# Tuning a minibinder against inosose dehydratase

A binder for this site on a bacterial inosose dehydratase had to solve a problem of mixed chemistry. Much of the surface is made of loops, where prolines, alanines and leucines lie close to charged side chains and exposed backbone. Covering nonpolar groups is generally favorable, but covering polar ones costs them their water, and a binder must offer something in return.

The target sequence: MGKIQFGSEVYTWFMQGTGKGYDNKLDHMIKVASEAGFTGIEPMVLEISQSALGCSKYWLGPQIDPIKMKDTLQQYNMKLCGLALVCAWDGETEAPNEREAADFTINYLKHFPGAMLGTVTLPSGRTKDLQKRRLNVAKNINAVSQRAHDAGLVCSYHPNSPPASLVRTQEDYDVVLSSLDPKVTGWTPDVGHIIRGGMDVIATLNKWQHLVNHIHYKDFSGNGAEPWAQMGTGKLDFHKITEWLVARNYSGWIICEDEAHCAVDDPDGVTKQNGQWCKDNLHPIAGL

The starting design, a helical minibinder of 87 residues: MTFKEVEKLLDKILDSEDKKTASDARDIISIFFMSIGNIKPEDLEEFVDDLIDDAKKEGYSKKGVEIAKDILEEFVKAYYEKYGKNN

Predicted structure:
């Protein structure tokens, strides 16, 4: 039986829509995730421009220094699950800022053996050159993954689902996932994004199971006004999804995050509730 | 218009609108600001148009989409006044 670990994604704290309220608070997020019972954290490398938006570089605050990150993780007995490198990726080649962020992320992760490099596509529009841009995403993700692989890192690609997301529907997944180089690029299903994209979760997991090396849990309500739900209150059958992972001897992270409206007002409380919910409902399945 | 000013304006509008409209406007605006660091300044107007057009195809309230559009257009206008369009 593989060893599953539960981690927290920092996007839950981005739910204020701009990230500003929790800028420079990664130490706080790590503390709260630890108190919630998670054993790891997955920060974003997010280009919220310092000059335009007033946020710290990559939204990492003081923890942009890997020595500071090591100290923070040690203080709370937490692991770095990986970094979610968030860019558009849809140009003919990596844009200069994408190359800079990728090089930063690769060098950063060398300090954290076993941490994953996650690539995430930003919403970049669906109105022009869709097929060309889908293929560009796969090409650029494979290029980042090849460089990361050469540096000893494991990589995984995470599609999204909100408006303007380039890779969100079954057709998008079919083009992009089939174009990933499986020697260097895995797939991170986010089960909430899959169902919001109009796909059946288990069927999609089965179709691309050979790529799965990371996973995000996010619950879905199906309500147009609030499409997301706090973990355990929506339509997703996490029991069945976790059994699916166990049946395949999955030994990676399950990364939990929340986009429900309750996370806007109380991301700390939501994180703690999600950690407890995982402990009560999923840890027994995962052999924890 | 700075990021802080967008947050302040958004809070003001969210206090005056129904929950769905406020939530939908906030969601669209957050997509823009998550993406802005990866968009060339000269492309910001086109990106706002693309985002709004795609959002209209979703189940967002019409009023929420219009609020987001107005805020983002004002932000880009202010951004250009401060930093220039082709800088």
């Amino acid at each position: 039986m593989g060893k599953i670990q539960f981690g927290s994604e920092v996007y839950t704290w981005f739910m204020q829509g701009t990230g500003k309220g929790y800028d420079n608070k990664l130490d706080h997020m790590i503390k709260v995730a630890s108190e919630a019972g998670f054993t790891g954290i997955e920060p974003m490398v997010l280009e919220i421009s310092q000059s335009a938006l007033g946020c710290s570089k990559y939204w990492l605050g003081p923890q942009i220094d890997p020595i500071k990150m090591k100290d923070t993780l040690q203080q709370y007995n937490m692991k770095l699950c990986g970094l979610a490198l968030v860019c558009a990726w849809d140009g003919e080649t990596e844009a200069p800022n994408e190359r800079e962020a990728a090089d930063f992320t690769i060098n950063y992760l060398k300090h954290f053996p076993g941490a994953m490099l996650g690539t995430v596509t930003l919403p970049s529009g669906r109105t022009k050159d869709l097929q060309k841009r889908r293929l560009n995403v796969a090409k650029n993700i494979n290029a980042v993954s090849q460089r990361a692989h050469d540096a000893g890192l494991v990589c995984s690609y995470h599609p999204n689902s909100p408006p303007a997301s380039l890779v969100r529907t079954q057709e998008d997944y079919d083009v992009v996932l089939s174009s990933l180089d499986p020697k260097v690029t895995g797939w991170t299903p986010d089960v909430g994004h899959i169902i919001r994209g109009g796909m059946d979760v288990i069927a999609t997991l089965n179709k691309w199971q050979h790529l799965v090396n990371h996973i995000h849990y996010k619950d879905f309500s199906g309500n147009g006004a609030e499409p997301w739900a706090q973990m355990g209150t929506g339509k997703l059958d996490f029991h069945k999804i976790t059994e699916w992972l166990v049946a395949r001897n999955y030994s990676g992270w399950i990364i939990c995050e929340d986009e429900a409206h309750c996370a806007v007002d109380d991301p700390d409380g939501v994180t703690k509730q999600n950690g407890q919910w995982c402990k009560d409902n999923l840890h027994p399945i995962a052999g924890l | 218009m700075t990021f802080k000013e967008v947050e302040k304006l958004l809070d003001k509008i969210l206090d005056s609108e129904d929950k769905k409209t406020a939530s939908d406007a906030r969601d669209i605006i957050s997509i823009f600001f998550m993406s802005i660091g990866n968009i060339k300044p000269e492309d910001l107007e086109e990106f706002v148009d693309d985002l709004i057009d795609d959002a209209k195809k979703e189940g967002y309230s019409k009023k929420g989409v219009e609020i987001a559009k107005d805020i983002l257009e004002e932000f880009v206008k202010a951004y250009y006044e401060k930093y220039g369009k082709n800088n």

Every structure and outcome described here was computed rather than measured. Each mutant was built on the best design available at the time, called the template, and was compared with it.

Mutant 1. With leucine in place of Tyr60, the binder was, by the model's reckoning, far weaker than the template. This tyrosine, in a loop after the binder's third helix, had rested against the target's Pro163 and hydrogen-bonded to its Arg196. Leucine is hydrophobic too, but lacks both the flat ring and the hydroxyl. The mutant could not be placed reliably on the target, so it was unclear which loss mattered more.

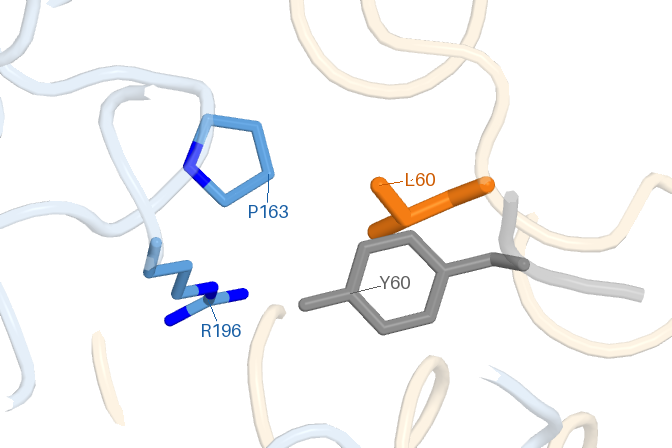
Leucine in place of Tyr60 near the target's Pro163 and Arg196, with the old side chain in gray, the new one in orange and target residues in blue. In every panel, a dashed line is a polar contact in that particular model; some don't hold up in repeat predictions, and the text doesn't count them.

Mutant 2. The predicted outcome of glutamine in place of Glu58, in the third helix, was a large loss of binding. The glutamate had formed a salt bridge with the target's Arg168, and without it no trustworthy binding mode emerged. Glutamine has nearly the same size and shape but is neutral, which suggested that the negative charge was what counted.

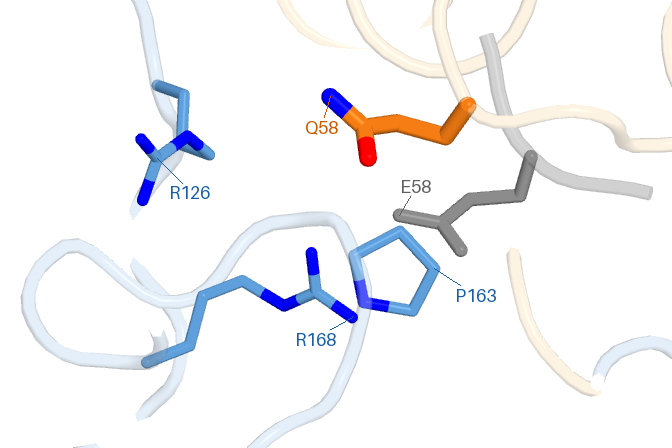
Glutamine in place of Glu58, with the target's Arg126, Pro163 and Arg168.

Mutant 3. Phenylalanine in place of Asp54 was classed as affinity-reducing in the prediction. One helical turn before position 58, the aspartate had touched the target's Pro163 and hydrogen-bonded to the backbone of its Ala164. The mutant's position on the target was uncertain. A bulky ring cannot replace that bond, and it may also have crowded the loop.

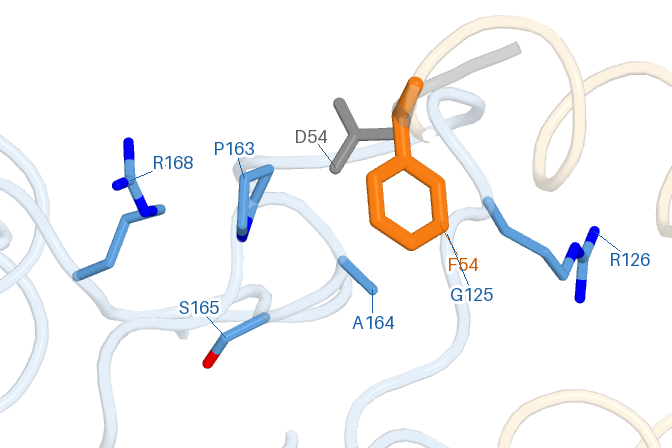
Phenylalanine in place of Asp54, with target residues including Pro163, Ala164 and Arg168.

Mutant 4. With histidine in place of Ser23 and glutamine in place of Phe47, computed affinity turned out much lower. Ser23, in the binder's second helix, had hydrogen-bonded to the target's His261, while Phe47, in the third, had lain against the target's Pro123 and Ser124. No dependable complex was found. Trading an aromatic ring for a polar amide beside a proline was a plausible cause, but neither substitution was tested alone.

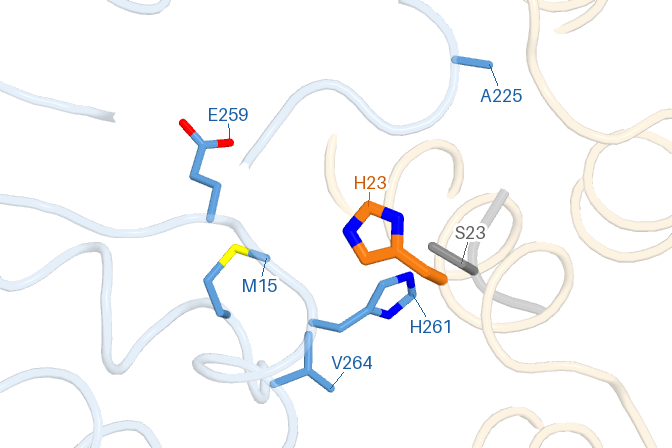
Histidine in place of Ser23, with target residues including Ala225, His261 and Val264.

Mutant 5. Aspartate in place of Glu58 improved predicted affinity over the template. The glutamate had paired with the target's Arg168, and the aspartate kept that salt bridge while also engaging Arg196. Shortening the side chain by one carbon apparently set the same charge where both arginines could share it. This mutant became the template.

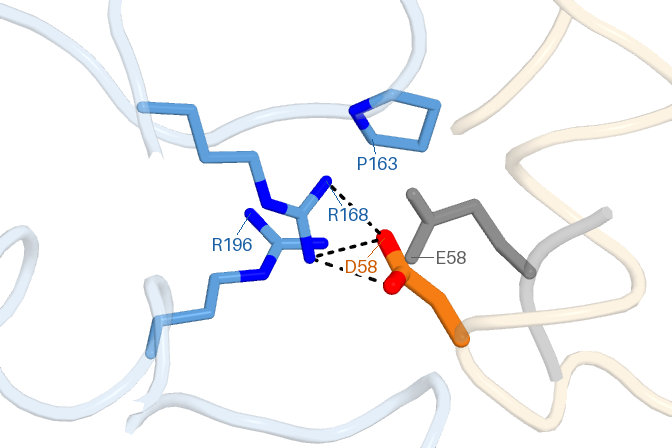
Aspartate in place of Glu58, with the target's Pro163, Arg168 and Arg196.

Mutant 6. Relative to the new template, modelled affinity decreased with threonine in place of Asp54. Threonine touched the target's Pro163 and Ala164 but lacked the aspartate's hydrogen bond to the Ala164 backbone. The whole binder shifted, picking up contacts elsewhere while its Ile31 came away from the target's Pro123, Pro162 and Pro163. Since neither phenylalanine nor threonine served as well, the aspartate's bond probably helped hold the binder in register.

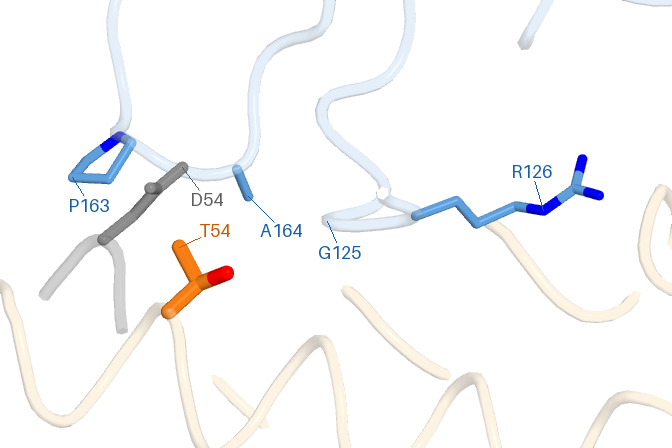
Threonine in place of Asp54, with the target's Gly125, Arg126, Pro163 and Ala164.

Mutant 7. The model rated a variant with valine in place of Leu51 as a much weaker binder than the template. The leucine had reached from the third helix to the target's Pro163 and Ala164, and the mutant had no convincing docked arrangement. Valine is shorter, and its branch next to the backbone makes it less comfortable in a helix. Either property could have undermined this nonpolar contact.

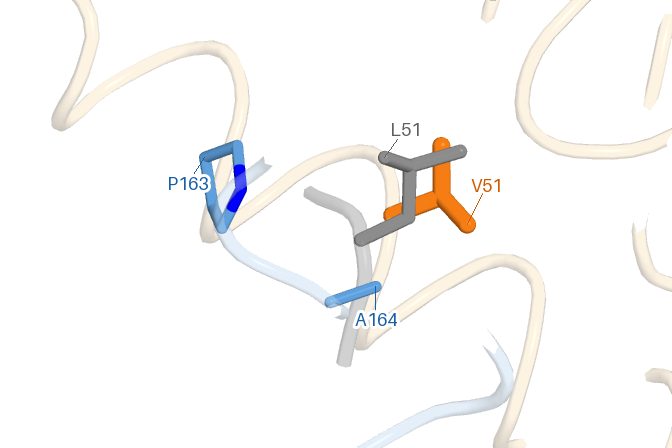
Valine in place of Leu51, with the target's Pro163 and Ala164.

Mutant 8. Arginine in place of Ser23, together with phenylalanine in place of Asn38, brought a large predicted gain in binding. The arginine stayed against the target's His261, as the serine had, and added a salt bridge to its Asp265. In the loop between the binder's second and third helices, Asn38 had touched only the target's Ala88 in the template. The phenylalanine spread across the target's Glu47, Ile48, Cys87, Ala88, Asn97, Glu98 and Leu122, apparently filling a hollow that the small amide had left open. That was an appealing explanation, although the credit could not be divided between the substitutions. Both were carried into the new template.

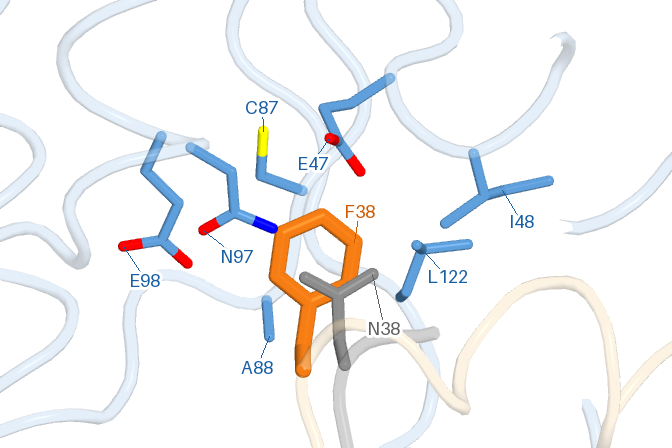
Phenylalanine in place of Asn38, with the target's Glu47, Ile48, Cys87, Ala88, Asn97, Glu98 and Leu122.

Mutant 9. Lysine in place of Phe3 fell into the affinity-enhancing class by prediction. The phenylalanine, near the start of the first helix, had leaned on the target's Ala52 and Leu53, whereas the lysine only grazed its Gln50. Elsewhere, the binder's Tyr60 regained its hydrogen bond to the target's Arg196, while its Arg23 and Glu46 lost their links to the target's Asp265 and Thr127. These contacts did not clearly explain the gain, though releasing one edge may have let the binder settle better. The lysine joined the template.

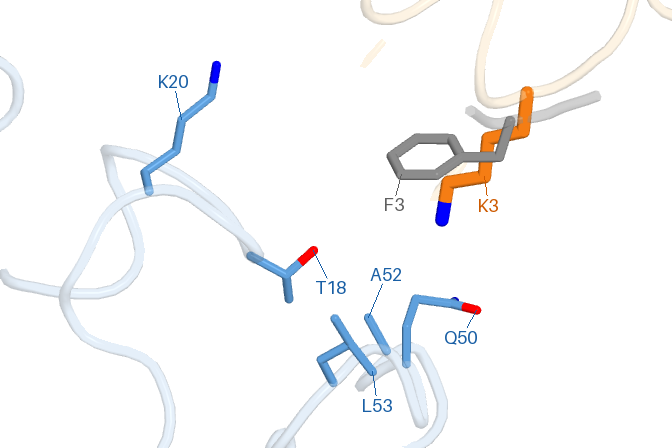
Lysine in place of Phe3, with target residues including Gln50, Ala52 and Leu53.

Mutant 10. Predicted affinity came out lower with glutamate in place of Phe33. This second-helix phenylalanine had no consistent contact with the target, and the glutamate merely brushed the target's Thr18. The more distant changes of the previous mutant were reversed, including the bond from the binder's Tyr60 to the target's Arg196. The ring may have supported the binder's own fold, but the local contacts offered no explanation.

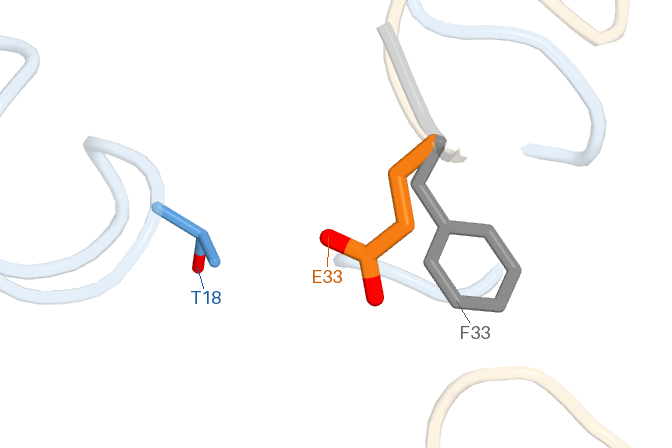
Glutamate in place of Phe33, with the target's Thr18.

Mutant 11. With histidine in place of Asp24 and serine in place of Ala55, the template's computed affinity was essentially retained. Asp24, in the second helix, had hardly reached the target's Ala225, while the histidine lay against its Glu226 and hydrogen-bonded to it. In the third helix, the serine touched the target's Pro163 just as the alanine had. A new hydrogen bond can be worth little when it only replaces bonds to water, which may have been the case here. Neither substitution was kept.

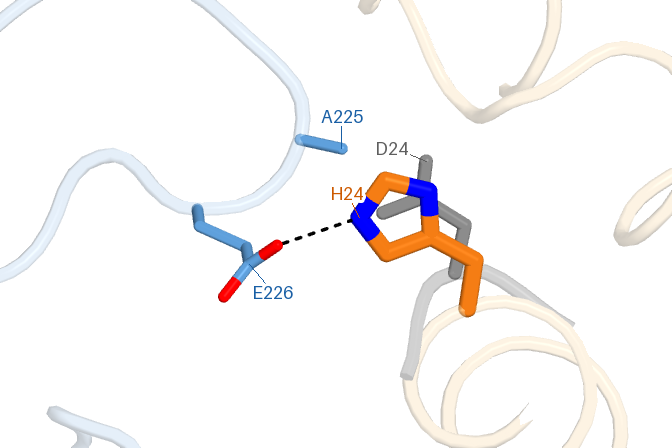
Histidine in place of Asp24, with the target's Ala225 and Glu226.

Mutant 12. Measured against the template's prediction, affinity fell with leucine in place of Ile31 and isoleucine in place of Phe38. In the second helix, Leu31 still met the target's Pro162 and Pro163 but no longer its Pro123. Ile38 reached only the target's Ala88 and Leu122, giving up the ring's contacts with Glu47, Cys87, Asn97 and Glu98. The binder's Met34 also left the target's Leu122, and its Gly37 lost a backbone hydrogen bond to the target's Asn97. Both new residues were hydrophobic, so shape seemed to be the issue, though either could have been responsible.

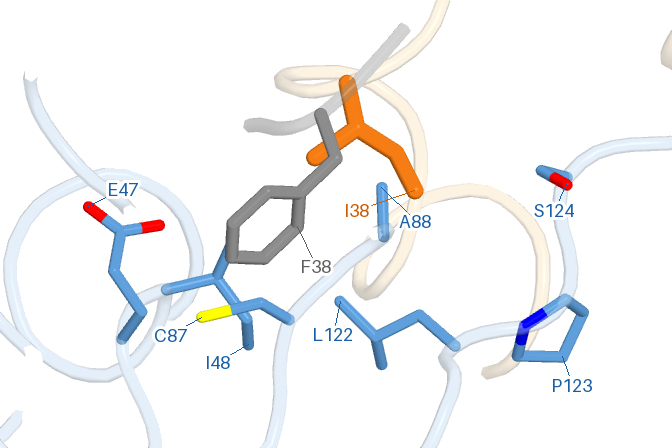
Isoleucine in place of Phe38, with target residues including Glu47, Cys87, Ala88 and Leu122.

Mutant 13. Proline in place of the binder's Lys20 made, in the model's estimate, a weaker binder than the template. The lysine, early in the second helix, had only skimmed the target's Ala225 and Glu226, and the proline made no lasting contact. The binder's Asp58 also lost a backbone hydrogen bond to the target's Ala225, and its Tyr60 moved off the same residue. Proline's rigid backbone may have altered how the helices met this target loop.

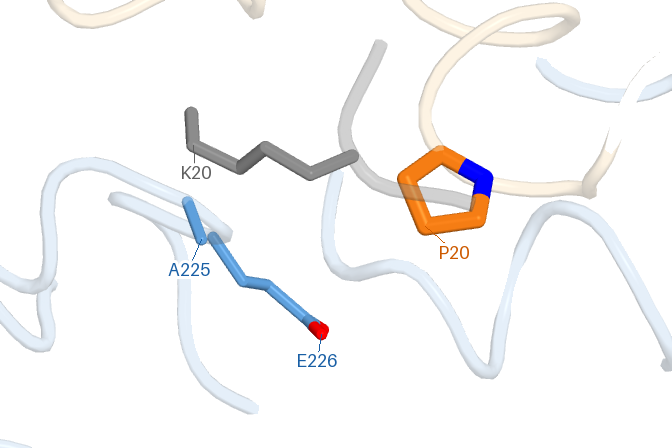
Proline in place of the binder's Lys20, with the target's Ala225 and Glu226.

Mutant 14. The expected result of valine in place of Asp58 was a steep loss of binding. Valine touched the target's Pro163 but gave up the salt bridges to its Arg168 and Arg196, along with the backbone hydrogen bond to its Ala225. The binder's Asp54 paired with Arg168 instead, evidently without making up the difference. Like the earlier glutamine, valine pointed to a need for negative charge at position 58.

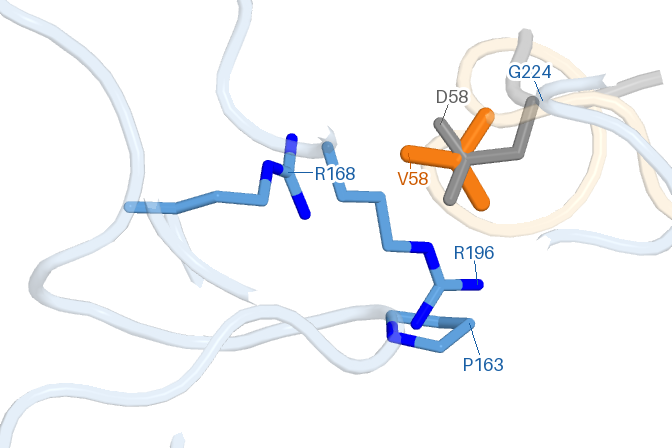
Valine in place of Asp58, with the target's Pro163, Arg168, Arg196 and Gly224.

Mutant 15. Proline in place of Gly37 was classed as affinity-neutral by the model. In the loop just before Phe38, the proline preserved the glycine's backbone hydrogen bond to the target's Asn97 and added contact with its Glu47. The loop seemed able to accept a rigid residue without profiting from it, and the template kept its glycine.

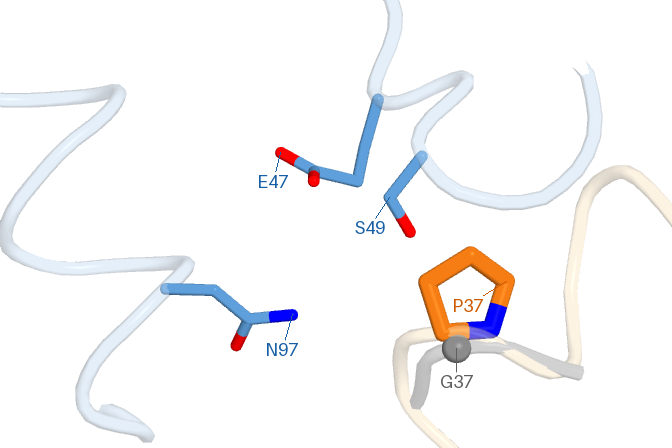
Proline in place of Gly37, with the target's Glu47, Ser49 and Asn97.

Mutant 16. With serine in place of Ala55, this time alone, predicted affinity proved about unchanged. Both small side chains sat against the target's Pro163, and a hydrogen bond that appeared between the binder's Asp27 and the target's His261 brought no evident benefit. The result implied that the histidine in mutant 11 had been roughly neutral as well. The alanine stayed.

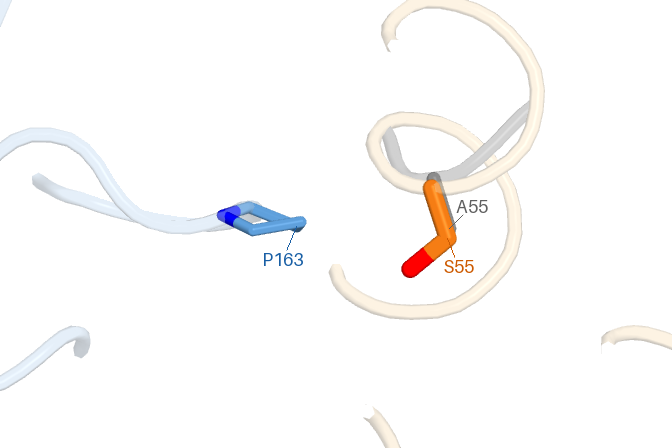
Serine in place of Ala55, with the target's Pro163.

The best design overall was mutant 9, which carried lysine in place of Phe3, arginine in place of Ser23, phenylalanine in place of Asn38 and aspartate in place of Glu58. It was predicted to bind far better than the starting design, with a confidently modelled interface.

The final sequence: MTKKEVEKLLDKILDSEDKKTARDARDIISIFFMSIGFIKPEDLEEFVDDLIDDAKKDGYSKKGVEIAKDILEEFVKAYYEKYGKNN

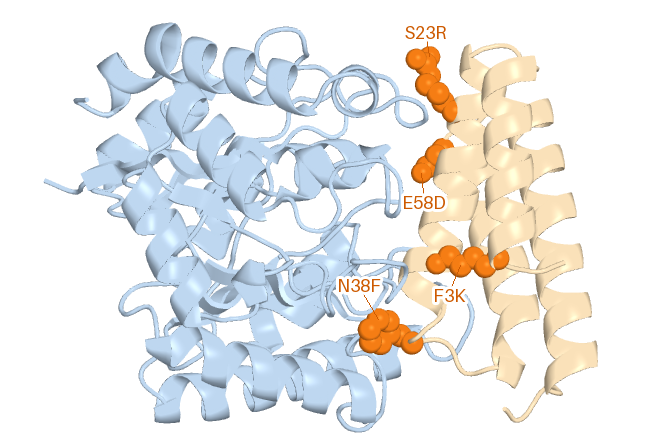
The whole final complex, with the target in pale blue, the binder in pale orange and the side chains that differ from the start as orange spheres.

Taken together, the predictions favored a close nonpolar fit around the target's prolines, anchored by well-placed carboxylates. The binder's Ile31, Phe47, Leu51 and Tyr60 covered the target's Pro123, Pro162 and Pro163, with alanine or serine alongside at position 55, while its Met34 met the target's Tyr11, Phe14 and Leu122. Position 58 needed an acid facing the target's Arg168 and Arg196, preferably aspartate. Position 54 did best with aspartate bonded to the target's Ala164 backbone, and position 60 with a tyrosine able to reach Arg196. The binder's Ser35 and Asp50 added hydrogen bonds along the target loop from Pro123 to Thr127, though neither was varied.

The predictions also favored an aromatic ring at position 38, beside the target's Ala88 and Leu122, in combination with arginine at 23. That arginine stayed on the target's His261, but its acidic partner varied and was the target's Glu226 in the final model. At the edge, lysine was preferred to phenylalanine at position 3. The changes to avoid were removing the charge at 54 or 58, shrinking Leu51 or Tyr60, and putting proline at 20 or glutamate at 33, since even residues that scarcely met the target could lower predicted binding.